# Fitting an antibody Fv to an MmcQ/YjbR family protein

A surface that mixes exposed hydrophobic side chains with charges of both signs poses an awkward problem: a binder has to cover the greasy parts without stranding the polar groups beside them. The target here was such a surface on an alphaproteobacterial MmcQ/YjbR family DNA-binding protein. Nothing was measured, and every structure and effect described came from computational prediction.

Target sequence: MVTEGAFRTAVLSLPHVTEAPHFDRLAYRRRIIFASLAADGASANLLLPAQRQLELIARFPQALQRVANKWGSRGWTSVNLKAVELGDIEYLLKIAFEHAA

Starting Fv: VH: DVQLQESGPSLVKPSQTLSLTCSVTGDSITNVILSWIRKFPGNRLEYMGYVERDGDTNYNPSLKSRISITRDTSKNQYYLDLNSVTTEDTATYYCANDSLQYWGQGTLVTVSA VL: DIVLTQSPATLSVTPGNSVSLSCRASQSVGLNLHWYQQKSHESPRLLIKAISTRESGIPSRFSGSGSGTDFTLSINSVETEDFGMYFCQQFTNGRLTFGGGTKLEIK

Backbone model:
Amino acid sequence: MVTEGAFRTAVLSLPHVTEAPHFDRLAYRRRIIFASLAADGASANLLLPAQRQLELIARFPQALQRVANKWGSRGWTSVNLKAVELGDIEYLLKIAFEHAA
Amino acid sequence: DVQLQESGPSLVKPSQTLSLTCSVTGDSITNVILSWIRKFPGNRLEYMGYVERDGDTNYNPSLKSRISITRDTSKNQYYLDLNSVTTEDTATYYCANDSLQYWGQGTLVTVSA
Amino acid sequence: DIVLTQSPATLSVTPGNSVSLSCRASQSVGLNLHWYQQKSHESPRLLIKAISTRESGIPSRFSGSGSGTDFTLSINSVETEDFGMYFCQQFTNGRLTFGGGTKLEIK
Repeated sequence: MVTEGAFRTAVLSLPHVTEAPHFDRLAYRRRIIFASLAADGASANLLLPAQRQLELIARFPQALQRVANKWGSRGWTSVNLKAVELGDIEYLLKIAFEHAA
Repeated sequence: DVQLQESGPSLVKPSQTLSLTCSVTGDSITNVILSWIRKFPGNRLEYMGYVERDGDTNYNPSLKSRISITRDTSKNQYYLDLNSVTTEDTATYYCANDSLQYWGQGTLVTVSA
Repeated sequence: DIVLTQSPATLSVTPGNSVSLSCRASQSVGLNLHWYQQKSHESPRLLIKAISTRESGIPSRFSGSGSGTDFTLSINSVETEDFGMYFCQQFTNGRLTFGGGTKLEIK
């Protein structure tokens, strides 16, 4: 389980990442927005490389699913923060961060 | 640095259309989503709406029959049109980015005969 | 719509004293409660995001707290540049609303 505080700490430890309100979420930006946190702090969305999305979902089937709208097929992936460990989030965040270079 | 500036007429007659422009410098509007907000004379703020990157709109329901927000990426500008105005539409109009961190300076529009 | 009720409407304070500004939401807003300052002749400025996180460049005398429906902006040792309007803001169910504001003025 990853708390909203732990998620925010992990994503903000990445270089040059900023946090800002983004409609009903908190968004995390490098060049582009690559991550967001839901209002209840229970889930996050990550922009993963589209070519890796399916294998990463298969690796974390209890926690990851494609976002249900048109953005999902472009790599946006929902993460259930209650179903992952901090090391998993740090791994996924690094992938999304490098993709947003 | 992103900079936002509103422009347009300061006086509009009732029943006309209020038309404003938000000019963006320091970034392309293909990378930002802009919102329109207004502040009434009693210091009340009202969120008016925005347009998504793909053109989908999200308008305040109280305005949805009268409001249109559009953009021109070649000019790096967003536009607000508010139809059929009344004196109750007198306000200072702001554009701001999606996080509401960066705001334009605001432009006062008075609706008066 | 979620209604944000701010109180008091006006708060008079002598510089150096501390104040607390209240924002009450008609239903829970989760982390989506933010605070803005608007000084005379200026545009609104984001102060506090996600209940308690200061925006970059905001002095440490500003702090936010609360949860559920009850939120507070605190200003320790008010300075003359702090006078102006303060608004809370939320975005839930596709709707962005602001509170009615609190005017902070010199006593």

Numbering runs sequentially along each chain. Antibody residues are marked heavy or light, and all others belong to the target.

Initially, heavy Ile33, Tyr50 and Asp98 and light Phe91 surrounded the target's Phe23, while heavy Ser99 and light His34, Leu46 and Lys49 gathered around Pro21. Salt bridges joined light Lys49 to Glu19 and heavy Asp54 to Lys70. This design served as the first lead.

## The Phe23 loop and its surroundings

Heavy I33R with light F91R was predicted to diminish binding sharply. Both original side chains had lain against Phe23, with light Phe91 also reaching Asp24, and the variant could not be placed reliably. Two charges probably made a poor replacement for the ring's hydrophobic cover.

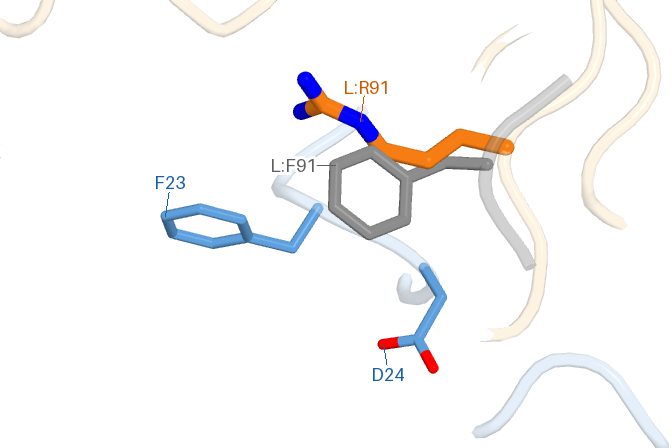
Light F91R near Phe23 and Asp24, with the old side chain gray, the new one orange and target residues blue. In every panel, a dashed line is a polar contact in that particular model; a bond that most other predictions lack is treated as absent in the text.

A large predicted loss also followed heavy D98S with light A50L. Heavy Asp98 had hydrogen-bonded to His22, and light Ala50 had rested against Leu26. Serine may have been too short or leucine too bulky, but no dependable complex emerged to tell which.

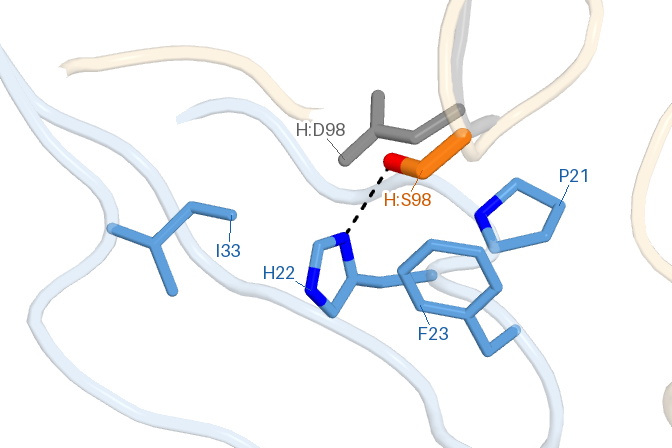
Heavy D98S with Pro21, His22, Phe23 and target Ile33.

Heavy D54Q and D98W together greatly diminished predicted binding. They removed the carboxylates that had engaged Lys70 and His22, and the binding orientation became uncertain. The indole may also have been hard to accommodate.

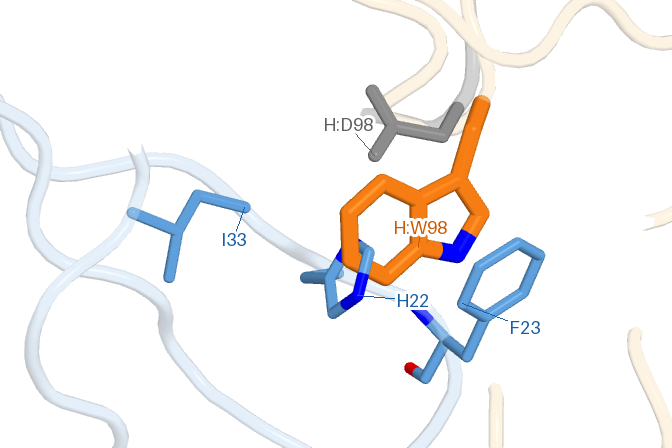
Heavy D98W, overlaid on the earlier design's pose, with His22, Phe23 and target Ile33.

Pairing heavy D98Y with light L31F was likewise predicted to diminish binding severely. Aromatic rings replaced the His22 partner and a leucine that met Ala39 through both side chain and backbone. Again there was no trustworthy arrangement. All three replacements of heavy Asp98 so far had removed its charge, though always alongside another mutation.

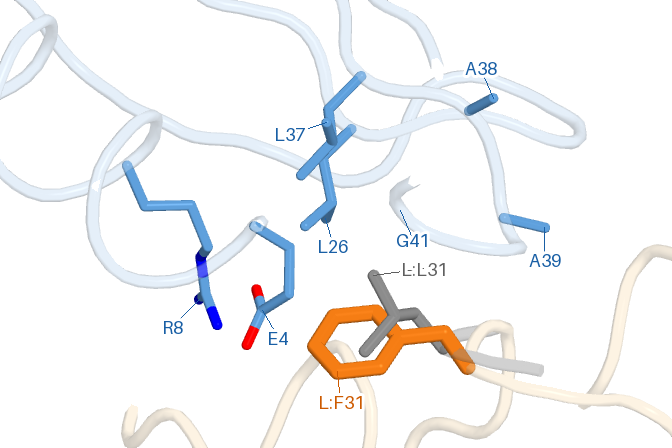
Light L31F, overlaid on the earlier design's pose, near Glu4, Leu26, Leu37 and Ala39.

Heavy Y50M with light F91V diminished predicted binding. The valine still reached Phe23 and Asp24, but the methionine lost the tyrosine's contact with Phe23. Heavy Ile33 and Asp98 also let go of the ring as heavy Asn58 met it, suggesting a rearranged, less complete pocket.

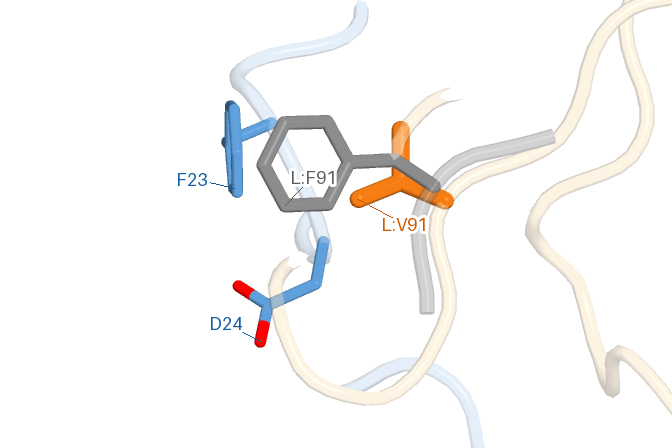
Light F91V beside Phe23 and Asp24.

Predicted binding fell steeply with light L31A and F91Y. One mutation trimmed the side chain against Ala39, and the other added a hydroxyl to the ring beside Phe23 and Asp24. No convincing complex remained from which to apportion the loss.

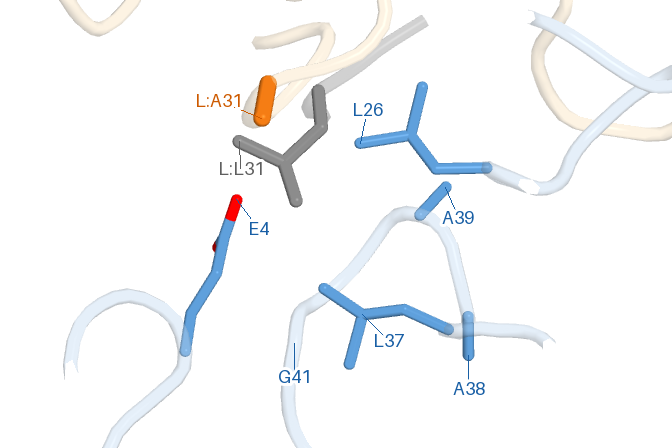
Light L31A near Glu4, Leu26, Leu37 and Ala39.

## The heavy-chain loops

Heavy I33A with Q101D was predicted to diminish binding. The alanine only grazed Phe23, where isoleucine had sat firmly, and heavy position 101 stayed peripheral. New contacts from heavy Glu52 to Phe23 and heavy Asp56 to Lys70 evidently did not compensate.

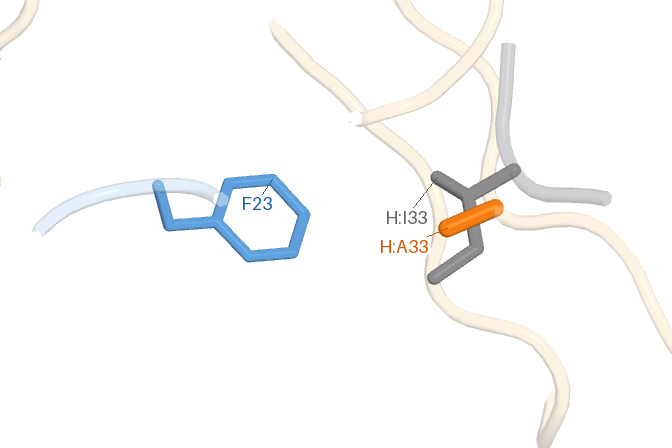
Heavy I33A beside Phe23.

Heavy Q101D, this time with light I51V, again lowered predicted binding. The glutamine had skimmed Glu19 and Ala20, the aspartate skimmed only Ala20, and light position 51 made no persistent contact either way. Heavy Ser99 even gained a hydrogen bond to the Pro21 backbone. The contacts explained little, although an acid near Glu19 may have been unwelcome.

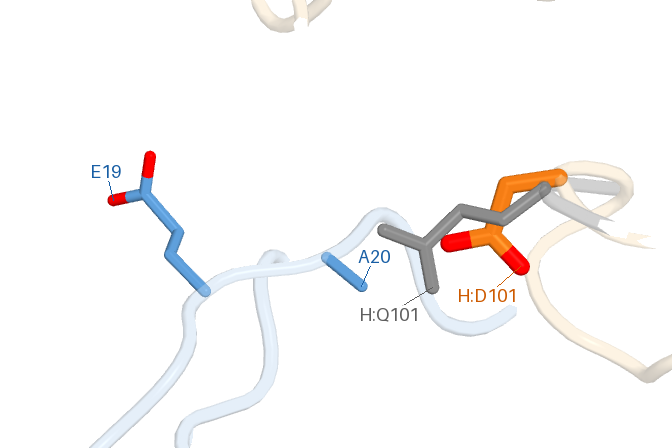
Heavy Q101D near Glu19 and Ala20.

Heavy D98E with light L96G was predicted to boost binding, and the variant became the current lead. The glutamate kept the Phe23 contact and exchanged the His22 hydrogen bond for a salt bridge to Arg29, plausibly thanks to its extra methylene. Light position 96 had no lasting target contact, though an indirect contribution remained possible. Heavy Arg53 now lay close to Arg29, putting like charges together.

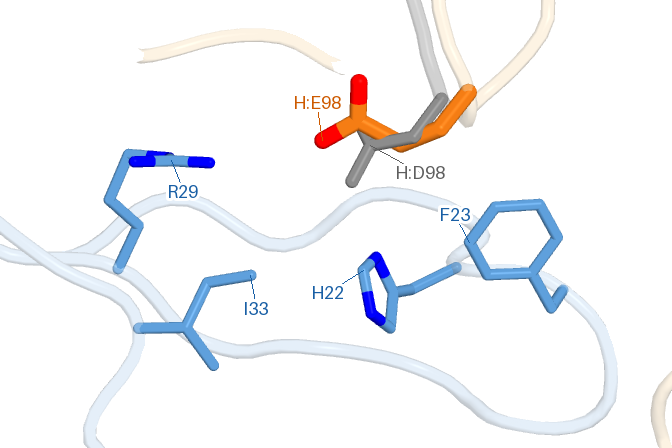
Heavy D98E with His22, Phe23, Arg29 and target Ile33.

Against this lead, heavy I33L with Y50M diminished predicted binding. Methionine maintained contact with Phe23 this time, but leucine did not, and heavy Glu98 lost the ring too. Side-chain shape, beyond hydrophobicity alone, seemed to matter in this pocket.

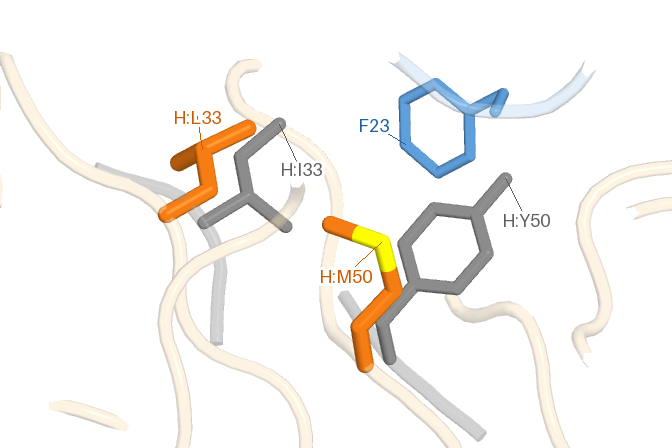
Heavy Y50M and I33L around Phe23.

## The rim, from Ala39 to Arg29

Light L31Y and F91Y were together predicted to diminish binding. Light Tyr31 retained the backbone hydrogen bond to Ala39 and the leucine's contact with Glu4, but traded Leu37 and Ala39 packing for Asp40 and Gly41. Light Tyr91 kept both of its partners. The loss might have reflected poorer hydrophobic fit at the first position or an awkward hydroxyl at the second.

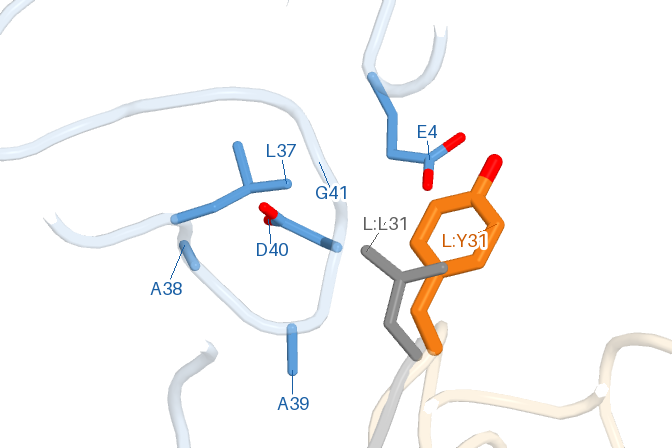
Light L31Y among Glu4, Leu37, Ala39, Asp40 and Gly41.

Heavy R53Y with light G94N boosted predicted binding, and both mutations joined the current lead. The tyrosine only brushed Arg29 and target Ile33, but it removed the positive charge that had faced Arg29. Heavy Glu98 now also hydrogen-bonded to His22 and lay against it, while light Leu31 lost Leu37. Relief of repulsion was the likeliest explanation, although light Asn94, which did not engage the target, was never tested separately.

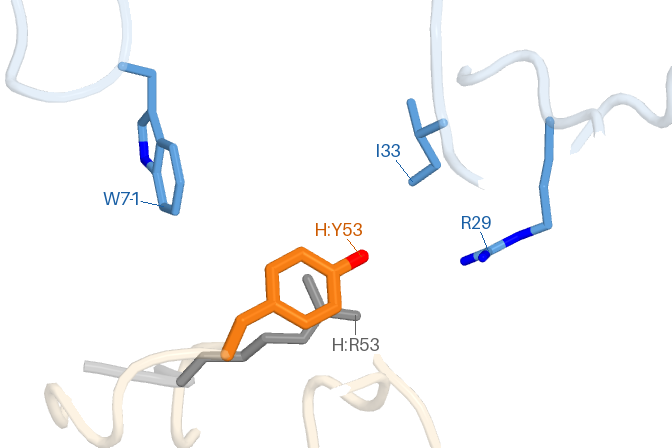
Heavy R53Y near Arg29, target Ile33 and Trp71.

## The light-chain face and the charged edges

For heavy D54A with light A50F, the prediction was a large drop in binding. Heavy position 54 lost its Lys70 salt bridge, while the phenylalanine spread beyond Leu26 onto Glu19, Ala20 and Pro21. Meanwhile, packing of light Leu46 against Pro21 and light Leu31 against Ala39 disappeared, as did the heavy Glu98 hydrogen bond to His22. The ring may have won its contacts by wedging the interface apart.

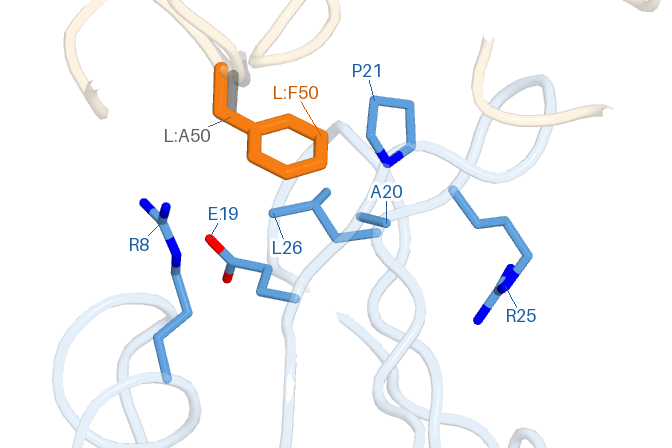
Light A50F among Glu19, Ala20, Pro21 and Leu26.

Light G30Y with H34M was predicted to diminish binding. The tyrosine lay against Ala39 and Asp40, where glycine had hardly reached Ala39, and methionine preserved the histidine's contact with Pro21. Nothing in these contacts accounted for the decline.

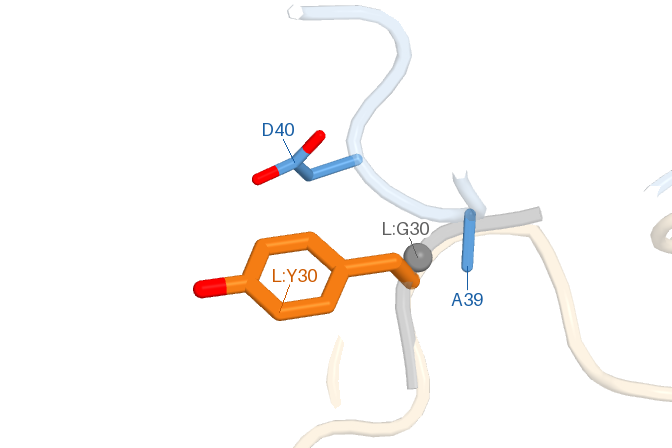
Light G30Y beside Ala39 and Asp40.

Heavy D54G with D56S also diminished predicted binding. Both aspartates had formed salt bridges with Lys70 in the current lead, and neither replacement held onto the target. Lost charge pairing was the simplest reading, though the heavy Glu98 hydrogen bond to His22 vanished as well.

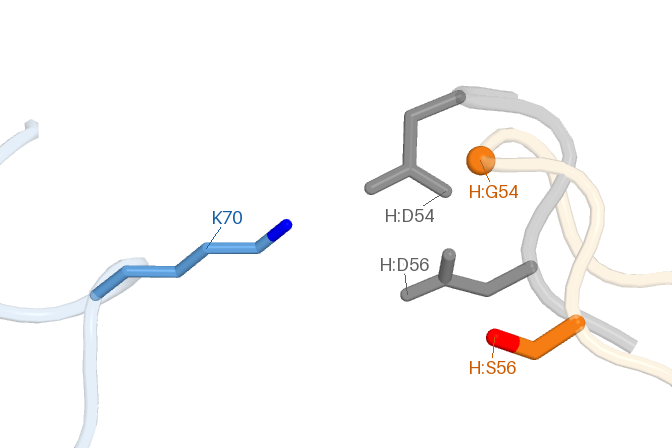
Heavy D54G and D56S near Lys70.

Predicted binding declined with heavy E98D and Q101E. The aspartate kept the His22 and Phe23 contacts but no longer bridged to Arg29, consistent with glutamate's reach being useful. Heavy Glu101 stayed at the fringe of Glu19 and Ala20, and its added charge could have shared the blame.

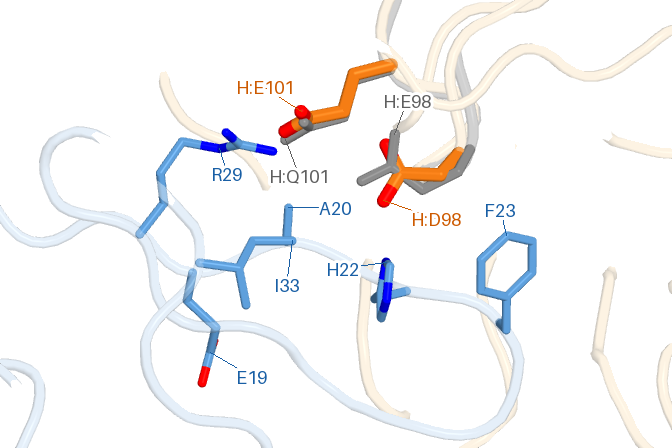
Heavy E98D and Q101E with Glu19, Ala20, His22, Phe23, Arg29 and target Ile33.

## What the target wants

The best design carried heavy R53Y and D98E with light G94N and L96G. It was predicted to bind far better than the starting Fv, although its modelled interface was only moderately certain.

Final Fv: VH: DVQLQESGPSLVKPSQTLSLTCSVTGDSITNVILSWIRKFPGNRLEYMGYVEYDGDTNYNPSLKSRISITRDTSKNQYYLDLNSVTTEDTATYYCANESLQYWGQGTLVTVSA VL: DIVLTQSPATLSVTPGNSVSLSCRASQSVGLNLHWYQQKSHESPRLLIKAISTRESGIPSRFSGSGSGTDFTLSINSVETEDFGMYFCQQFTNNRGTFGGGTKLEIK

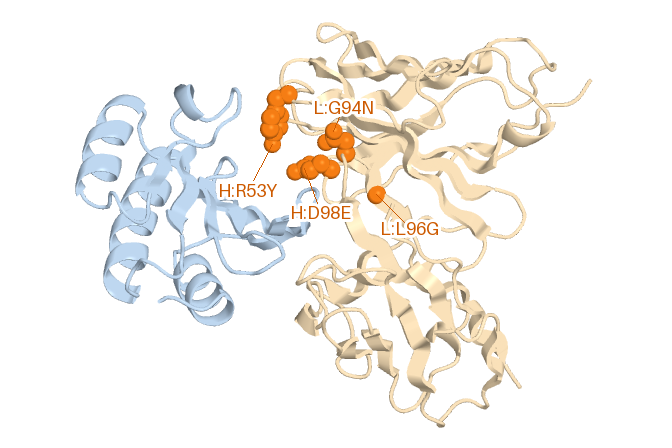
The final complex, with the target pale blue, the binder pale orange and side chains that differ from the start as orange spheres.

Since mutations always came in pairs, each positional preference is an inference. The predictions favored enclosing Phe23 with branched heavy Ile33 and aromatic heavy Tyr50 and light Phe91. They also favored acids facing the target's basic residues: a glutamate at heavy 98, long enough to serve both His22 and Arg29, and heavy Glu52, Asp54 and Asp56 around Lys70. A neutral residue suited heavy 53.

On the light chain, the favored arrangement kept a small Ala50 against Leu26, an aliphatic Leu31 against Ala39, and His34 and Leu46 against Pro21. Light Lys49 paired with Glu19 and light Thr53 hydrogen-bonded to Arg8, though neither was varied.

The predictions argued against positive charge in the Phe23 pocket or opposite Arg29, acids at heavy 101, removing the Lys70 partners, and bulk at light 50. Larger side chains that simply touched more of the target brought no predicted benefit in the combinations tried.